# A nanobody against a helical face of a dehydratase

How can a binder cover the nonpolar parts of a helical surface while accommodating the charged side chains around them? That was the problem posed by our target, a putative pterin-4-alpha-carbinolamine dehydratase, where leucine, methionine and glycine lie among glutamates.

Target sequence: MKLSEENCRPIEKGERPLSGSEVQELSREVPGWAQRNAAIEREFSFKDFSEAMEFVNTVAGLAASEDHHPDISIMYNKVGLRLETHKIGGLSRNDFILAAKIDEMKAH

Starting nanobody: QLQLVESGGGLVQAGGSLRLSCTASGFAAAMGWFRQGPGKEREFVASILWATGSTYYADSVKGRFTISRDNAKNTLYLQMNSLKSEDTAVYYCAASRRPFLGPDDPPFYWGKGTRVTVSS

Modelled complex:
């Protein structure tokens, strides 16, 4: 099943973060996302502010539906997204599921 | 995996009205309706964007059909008024992860369809 076809699940207390090798494998499914410490990040660029805000609002709808939320930074026509799972102090499969769904939002 | 379940199809007299519903099992950035009439290829009817509520219509239904969405119920509607025999078709709910759905942009997901028959 494609990563983007999965759904985020609640993270249980005491669950360990993904290992380095697990992160490497999942990162191949979302090649535009760069690992930054305990997070993955990606910047998206748009024609103008209106398109950037449409994207942001679509991401917000997705995040609410999956109950998993990125940090969102908006700099005019650029949107930076940062995903991590604070509850476990690292990355979870949820971070990669959401990243994959977000990647599909962007027109090729 | 996103699932789409249509309802509201049936038999209706020409000039009449019918409302179709489609419930989605999860998030879609755009949803819409396509239809396939007897002996015809599947064609775009209407779509709506989740974030903005912006709507798009095929010329053949503009002014007669109204698409809407209840985001809280995750339900898509198509209000069909002034029905014509040419509107007879199986109507398919469709959804996309991209914030656009139109005649040249295939959806990611299809429902099973609901039949609408318009009699004279």
């Amino acid at each position: 099943m494609k990563l983007s076809e999965e759904n985020c699940r609640p993270i249980e207390k005491g669950e360990r973060p993904l290992s380095g090798s697990e992160v490497q494998e999942l990162s191949r499914e979302v090649p535009g996302w760069a690992q930054r410490n305990a997070a993955i990040e990606r910047e998206f660029s748009f024609k103008d502010f209106s398109e950037a805000m449409e994207f942001v609002n679509t991401v917000a709808g997705l995040a609410a539906s999956e109950d998993h939320h990125p940090d969102i930074s908006i700099m005019y026509n650029k949107v930076g997204l940062r995903l991590e799972t604070h509850k476990i102090g690292g990355l979870s499969r949820n971070d990669f599921i959401l990243a994959a769904k977000i990647d599909e939002m962007k027109a090729h | 995996q996103l699932q789409l379940v249509e309802s509201g199809g049936g038999l209706v007299q020409a000039g009449g009205s019918l409302r179709l519903s489609c419930t989605a099992s999860g998030f879609a950035a755009a949803m819409g309706w396509f239809r396939q009439g007897p002996g015809k290829e599947r064609e775009f009817v209407a779509s709506i964007l989740w974030a903005t509520g912006s709507t798009y219509y095929a010329d053949s239904v503009k002014g007669r059909f109204t698409i809407s969405r209840d985001n809280a119920k995750n339900t898509l509607y198509l209000q069909m008024n002034s029905l014509k025999s040419e509107d007879t078709a199986v109507y398919y709910c469709a959804a996309s992860r991209r914030p656009f759905l139109g005649p040249d942009d295939p959806p990611f997901y299809w429902g099973k369809g609901t039949r609408v028959t318009v009699s004279s």

All structures and binding effects here were computed, not measured. Residues are numbered sequentially along each chain, without an antibody scheme. Each candidate was made from, and compared with, the best design so far, which we call the reference.

## The first and second binding loops

Carrying p.Phe27Ile, the nanobody was predicted to bind more weakly than the reference. In its first loop, Phe27 had rested on target Thr58, Gly61 and Leu62, whereas the isoleucine variant could not be placed reliably. A flat ring may suit the shallow surface that glycine leaves on a helix.

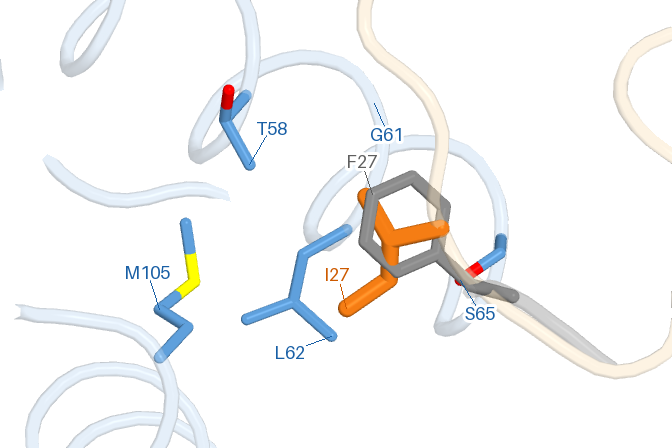
The p.Phe27Ile site, with the old side chain gray, the new one orange, and target Thr58, Gly61 and Leu62 among the residues in blue. Dashes in these pictures mark polar contacts in a single prediction; the description keeps to bonds found in a majority of the models.

No effect on affinity was expected from p.Leu49Asn. This second-loop position went from grazing target Glu54 to hydrogen bonding with it, while binder Trp50 lost contact with target Gly61. Gain and loss may have cancelled, and leucine stayed.

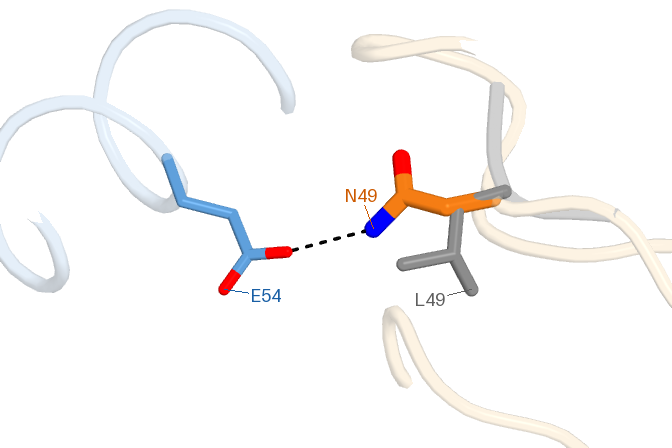
Binder p.Leu49Asn beside target Glu54.

## The third loop

The computed binding verdict for p.Pro99Ala was unfavorable. Binder Pro99 had only brushed target Glu54, Thr58 and Met105, and alanine gave no dependable pose. Such light contacts explained little, though alanine offers even less surface.

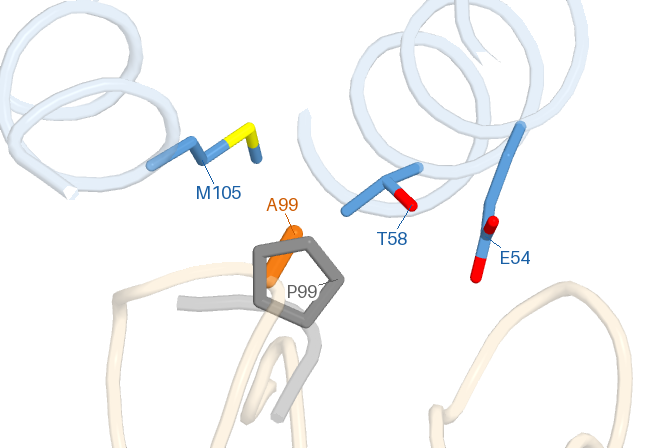
Binder p.Pro99Ala near target Glu54, Thr58 and Met105.

For p.Arg97Phe/p.Tyr109Val, modelled binding was weaker than that of the reference. Binder Arg97 had formed salt bridges with target Glu5 and Glu104 and a hydrogen bond to the target's Ser4 backbone, while binder Tyr109 had hydrogen bonded to Glu5. Neither new side chain could supply those bonds, but the pose was uncertain and the blame could not be divided.

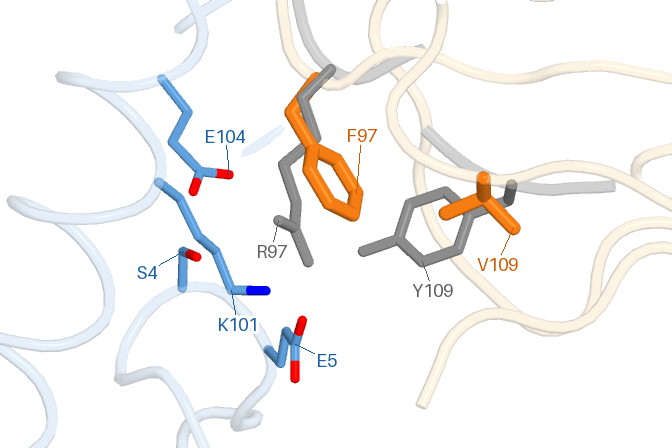
Binder p.Arg97Phe/p.Tyr109Val with target Ser4, Glu5, Lys101 and Glu104.

The predicted grip of the p.Pro99Leu variant tightened. Leucine settled against target Phe55, Thr58 and Met105, and its backbone hydrogen bonded to that of Met105. This fuller fit apparently outweighed the loss of contacts from binder Trp50 to target Gly61 and from binder Arg97 to target Ser4. The candidate became the reference.

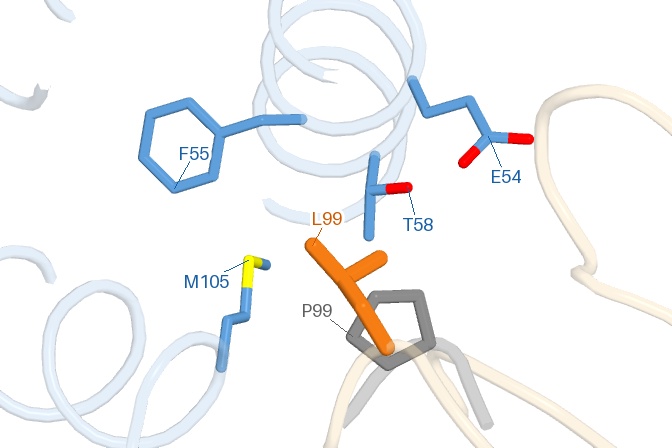
Binder p.Pro99Leu with target Phe55, Thr58 and Met105.

We evaluated p.Leu99Thr, which greatly hurt predicted binding. No credible pose emerged. Threonine is shorter, polar and branched near the backbone, so it probably could not reproduce leucine's fit against target Phe55 and Met105.

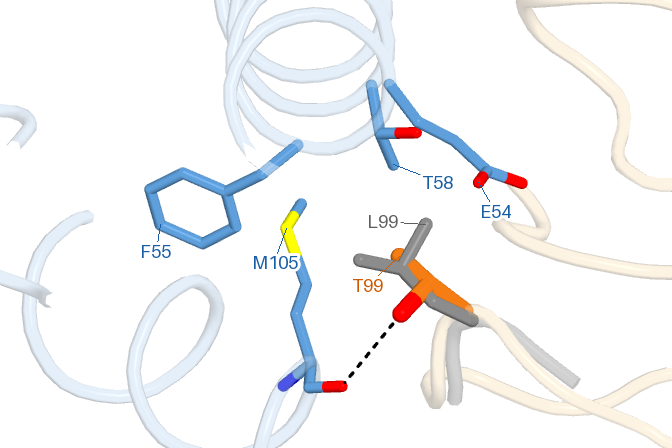
Binder p.Leu99Thr with target Phe55, Thr58 and Met105.

## Along the helix from Glu54 to Ser65

Carrying p.Ala51Gly, the nanobody was predicted to bind more strongly. Alanine's contacts with target Asn57 and Thr58 gave way to hydrogen bonds from the backbones of binder Gly51 and Thr52 to target Glu54. Binder Phe27 and Trp50 also reached target Ser65 and Gly61, respectively, although binder Phe108 drew away from target Glu104. Removing the methyl group perhaps let the loop seat better, and glycine was carried forward.

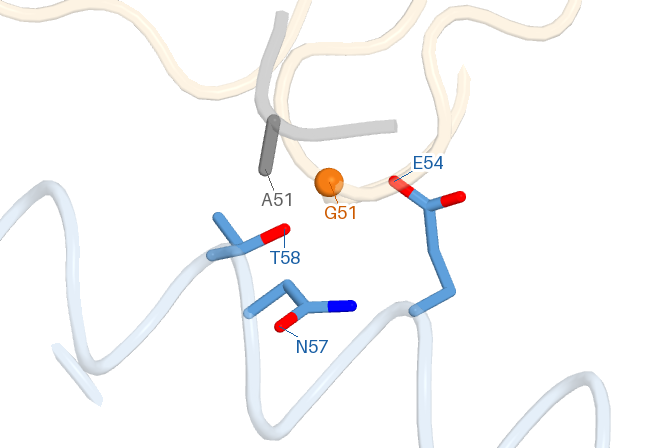
Binder p.Ala51Gly with target Glu54, Asn57 and Thr58.

The expected effect of p.Phe27Val/p.Leu49Val on affinity was severely detrimental. Binder Phe27 now spanned target Thr58, Gly61, Leu62, Ser65 and Met105, and binder Leu49 leaned on target Glu54. The smaller valines presumably covered too little, though their placement was unresolved.

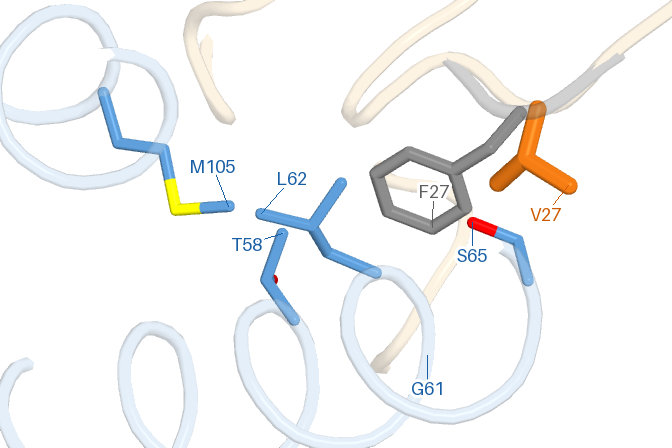
Binder p.Phe27Val, laid onto the earlier design's pose, with target Thr58, Gly61 and Leu62.

With p.Phe27Thr/p.Leu49Lys, the computed verdict was much worse binding. The ring over target Gly61 became a small polar group, and the binder's contact with target Glu54 became a charged residue. Losing the ring was a plausible cause, but there was no trustworthy pose, and this pair could not separate the effects.

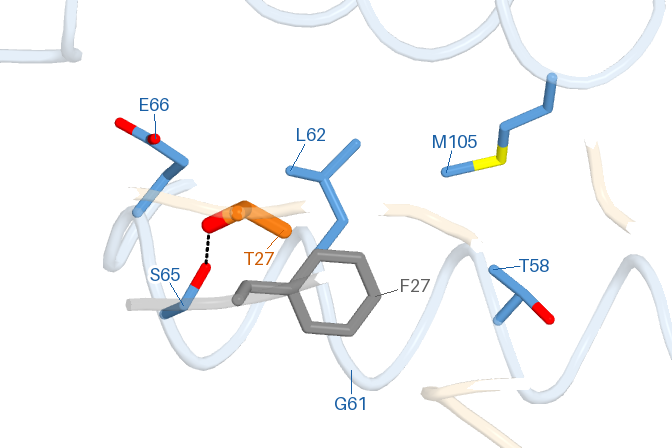
Binder p.Phe27Thr with target Gly61, Leu62, Ser65 and Glu66.

For p.Phe27Tyr/p.Leu49Tyr, modelled binding was far weaker than that of the reference. The complex could not be modelled with confidence, despite keeping a ring at binder position 27. The added hydroxyl may have been awkward to bury there, or tyrosine may have fitted poorly beside target Glu54.

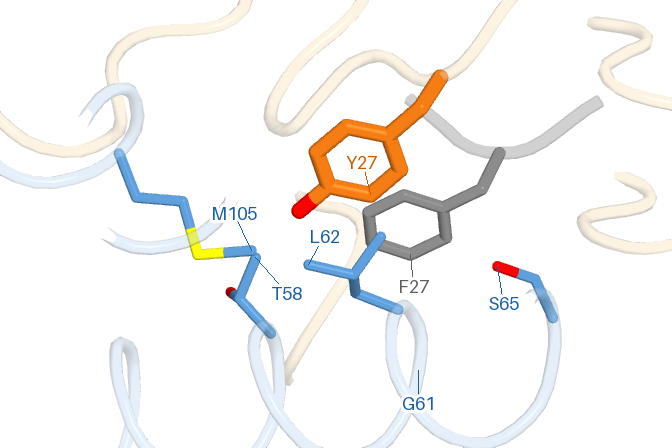
Binder p.Phe27Tyr with target Gly61, Leu62 and Ser65.

The predicted grip of p.Phe27Trp/p.Leu49Pro neither tightened nor loosened. Tryptophan covered the same target residues as phenylalanine, consistent with a preference for a largely nonpolar ring, and proline still touched target Glu54. Binder Thr52 lost its hold on that glutamate, while binder Leu99 and Phe100 gained contact with it, perhaps in compensation. The reference was unchanged.

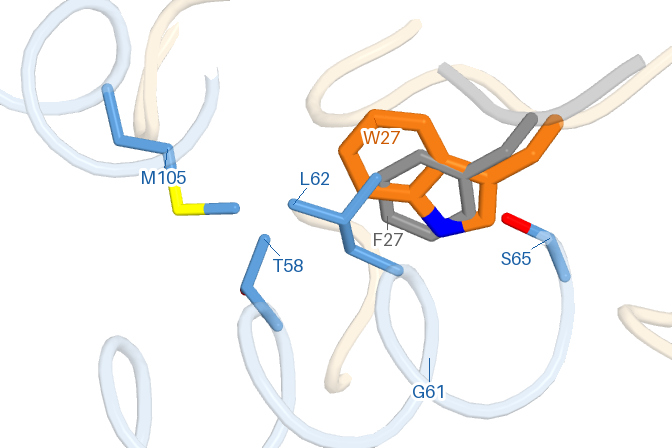
Binder p.Phe27Trp with target Gly61, Leu62 and Met105.

We evaluated p.Ala28Pro, which sharply reduced predicted binding. Neither residue made steady contact with the target. Yet the backbone bonds from binder Gly51 and Thr52 to target Glu54 disappeared, as did binder Trp50's contact with target Gly61. Proline may have constrained the first loop and shifted the whole nanobody.

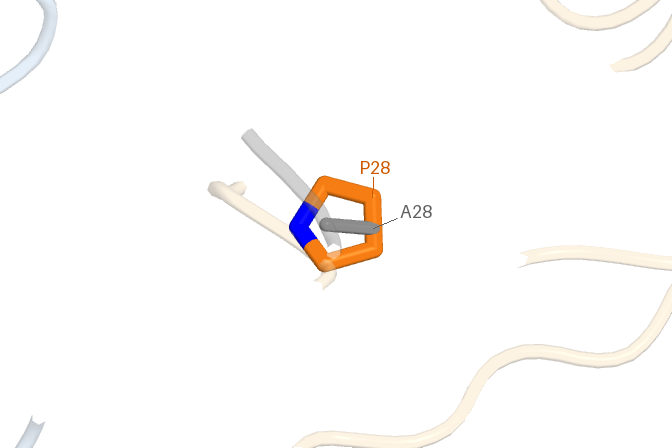
The p.Ala28Pro site, with no target residue close enough to be drawn.

## Around Glu104 and Glu54

Carrying p.Arg97Trp, the nanobody was predicted to be a far weaker binder. Tryptophan found contacts on target Leu62 and Lys101, but the salt bridge to target Glu104 was gone, along with the backbone bond between binder Leu99 and target Met105. Bulk seemed a poor exchange for these polar links.

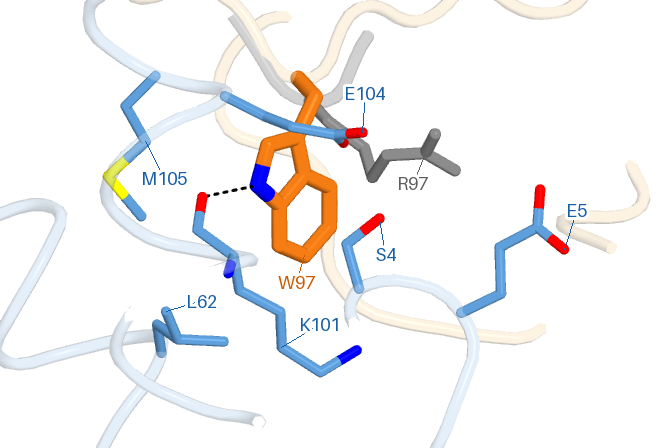
Binder p.Arg97Trp with target Leu62, Lys101, Glu104 and Met105.

The expected effect of p.Leu49Lys/p.Phe108Asn on affinity was beneficial. Lysine kept the contact with target Glu54 and added a salt bridge, although binder Gly51 and Thr52 lost their hydrogen bonds there. Binder position 108 only skimmed target Glu104, before and after. Charge pairing was an attractive explanation, but neither substitution was tested alone. Both entered the reference, and lysine's acceptance here pointed to threonine as the likelier problem in p.Phe27Thr/p.Leu49Lys.

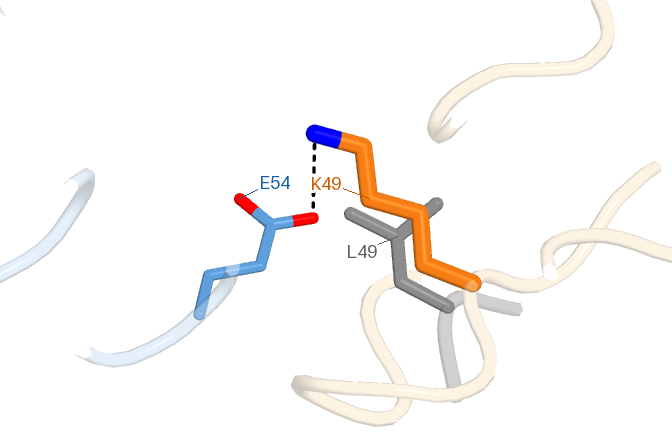
Binder p.Leu49Lys beside target Glu54.

## Over Asn57, Thr58 and Gly61

The computed verdict for p.Trp50Gly was worsened binding. Tryptophan had lain across target Asn57, Thr58 and Gly61, whereas glycine scarcely reached Thr58. The loop regained backbone bonds to target Glu54, but these apparently did not repay the lost surface and the loss of binder Lys49's salt bridge.

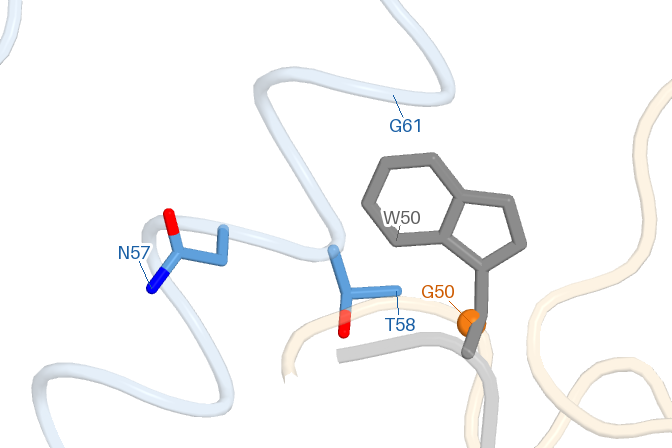
Binder p.Trp50Gly with target Asn57, Thr58 and Gly61.

For p.Trp50Pro, modelled binding was weaker than that of the reference. Proline retained contact only with target Thr58. Again the loop's hydrogen bonds returned as the salt bridge vanished, and binder Phe27 lost part of its footprint. The large ring may therefore have helped position other binder residues.

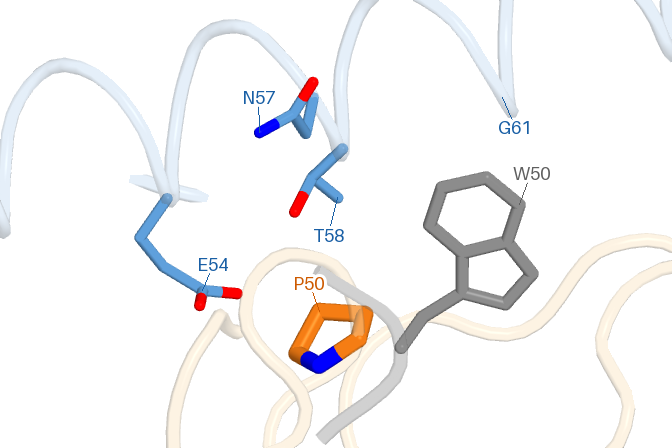
Binder p.Trp50Pro with target Glu54, Asn57, Thr58 and Gly61.

## The whole interface

The best design carried p.Leu49Lys/p.Ala51Gly/p.Pro99Leu/p.Phe108Asn. Its predicted binding was far better than the start's, and its interface was modelled with moderate confidence.

Final sequence: QLQLVESGGGLVQAGGSLRLSCTASGFAAAMGWFRQGPGKEREFVASIKWGTGSTYYADSVKGRFTISRDNAKNTLYLQMNSLKSEDTAVYYCAASRRLFLGPDDPPNYWGKGTRVTVSS

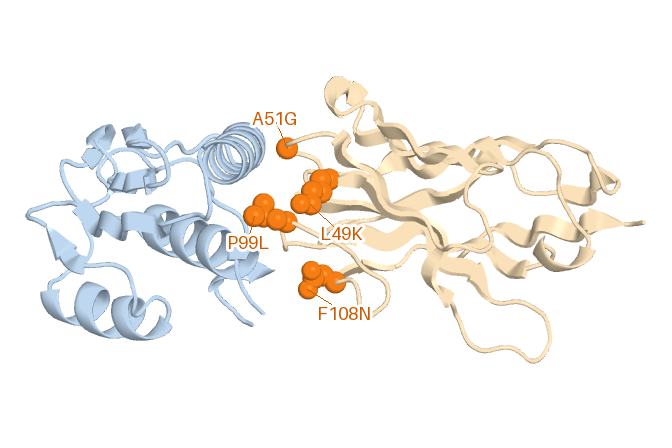
The final complex, with the target pale blue, the binder pale orange, and side chains that differ from the start as orange spheres.

What did this target want? The predictions favored broad, largely nonpolar contacts: binder Phe27 over target Gly61 and Leu62, with tryptophan tolerated in one pairing; binder Trp50 across target Asn57, Thr58 and Gly61; and binder Leu99 against target Thr58 and Met105. Around these, they favored glycine at binder position 51 and positive charges facing the glutamates, with binder Arg97 at target Glu104 and, less certainly, binder Lys49 at target Glu54.

On the binder, they argued against small side chains at positions 27, 50 and 99, aromatic replacements for Arg97, and proline at 28. Tyrosine at 27 also called for caution, although it was never assessed alone.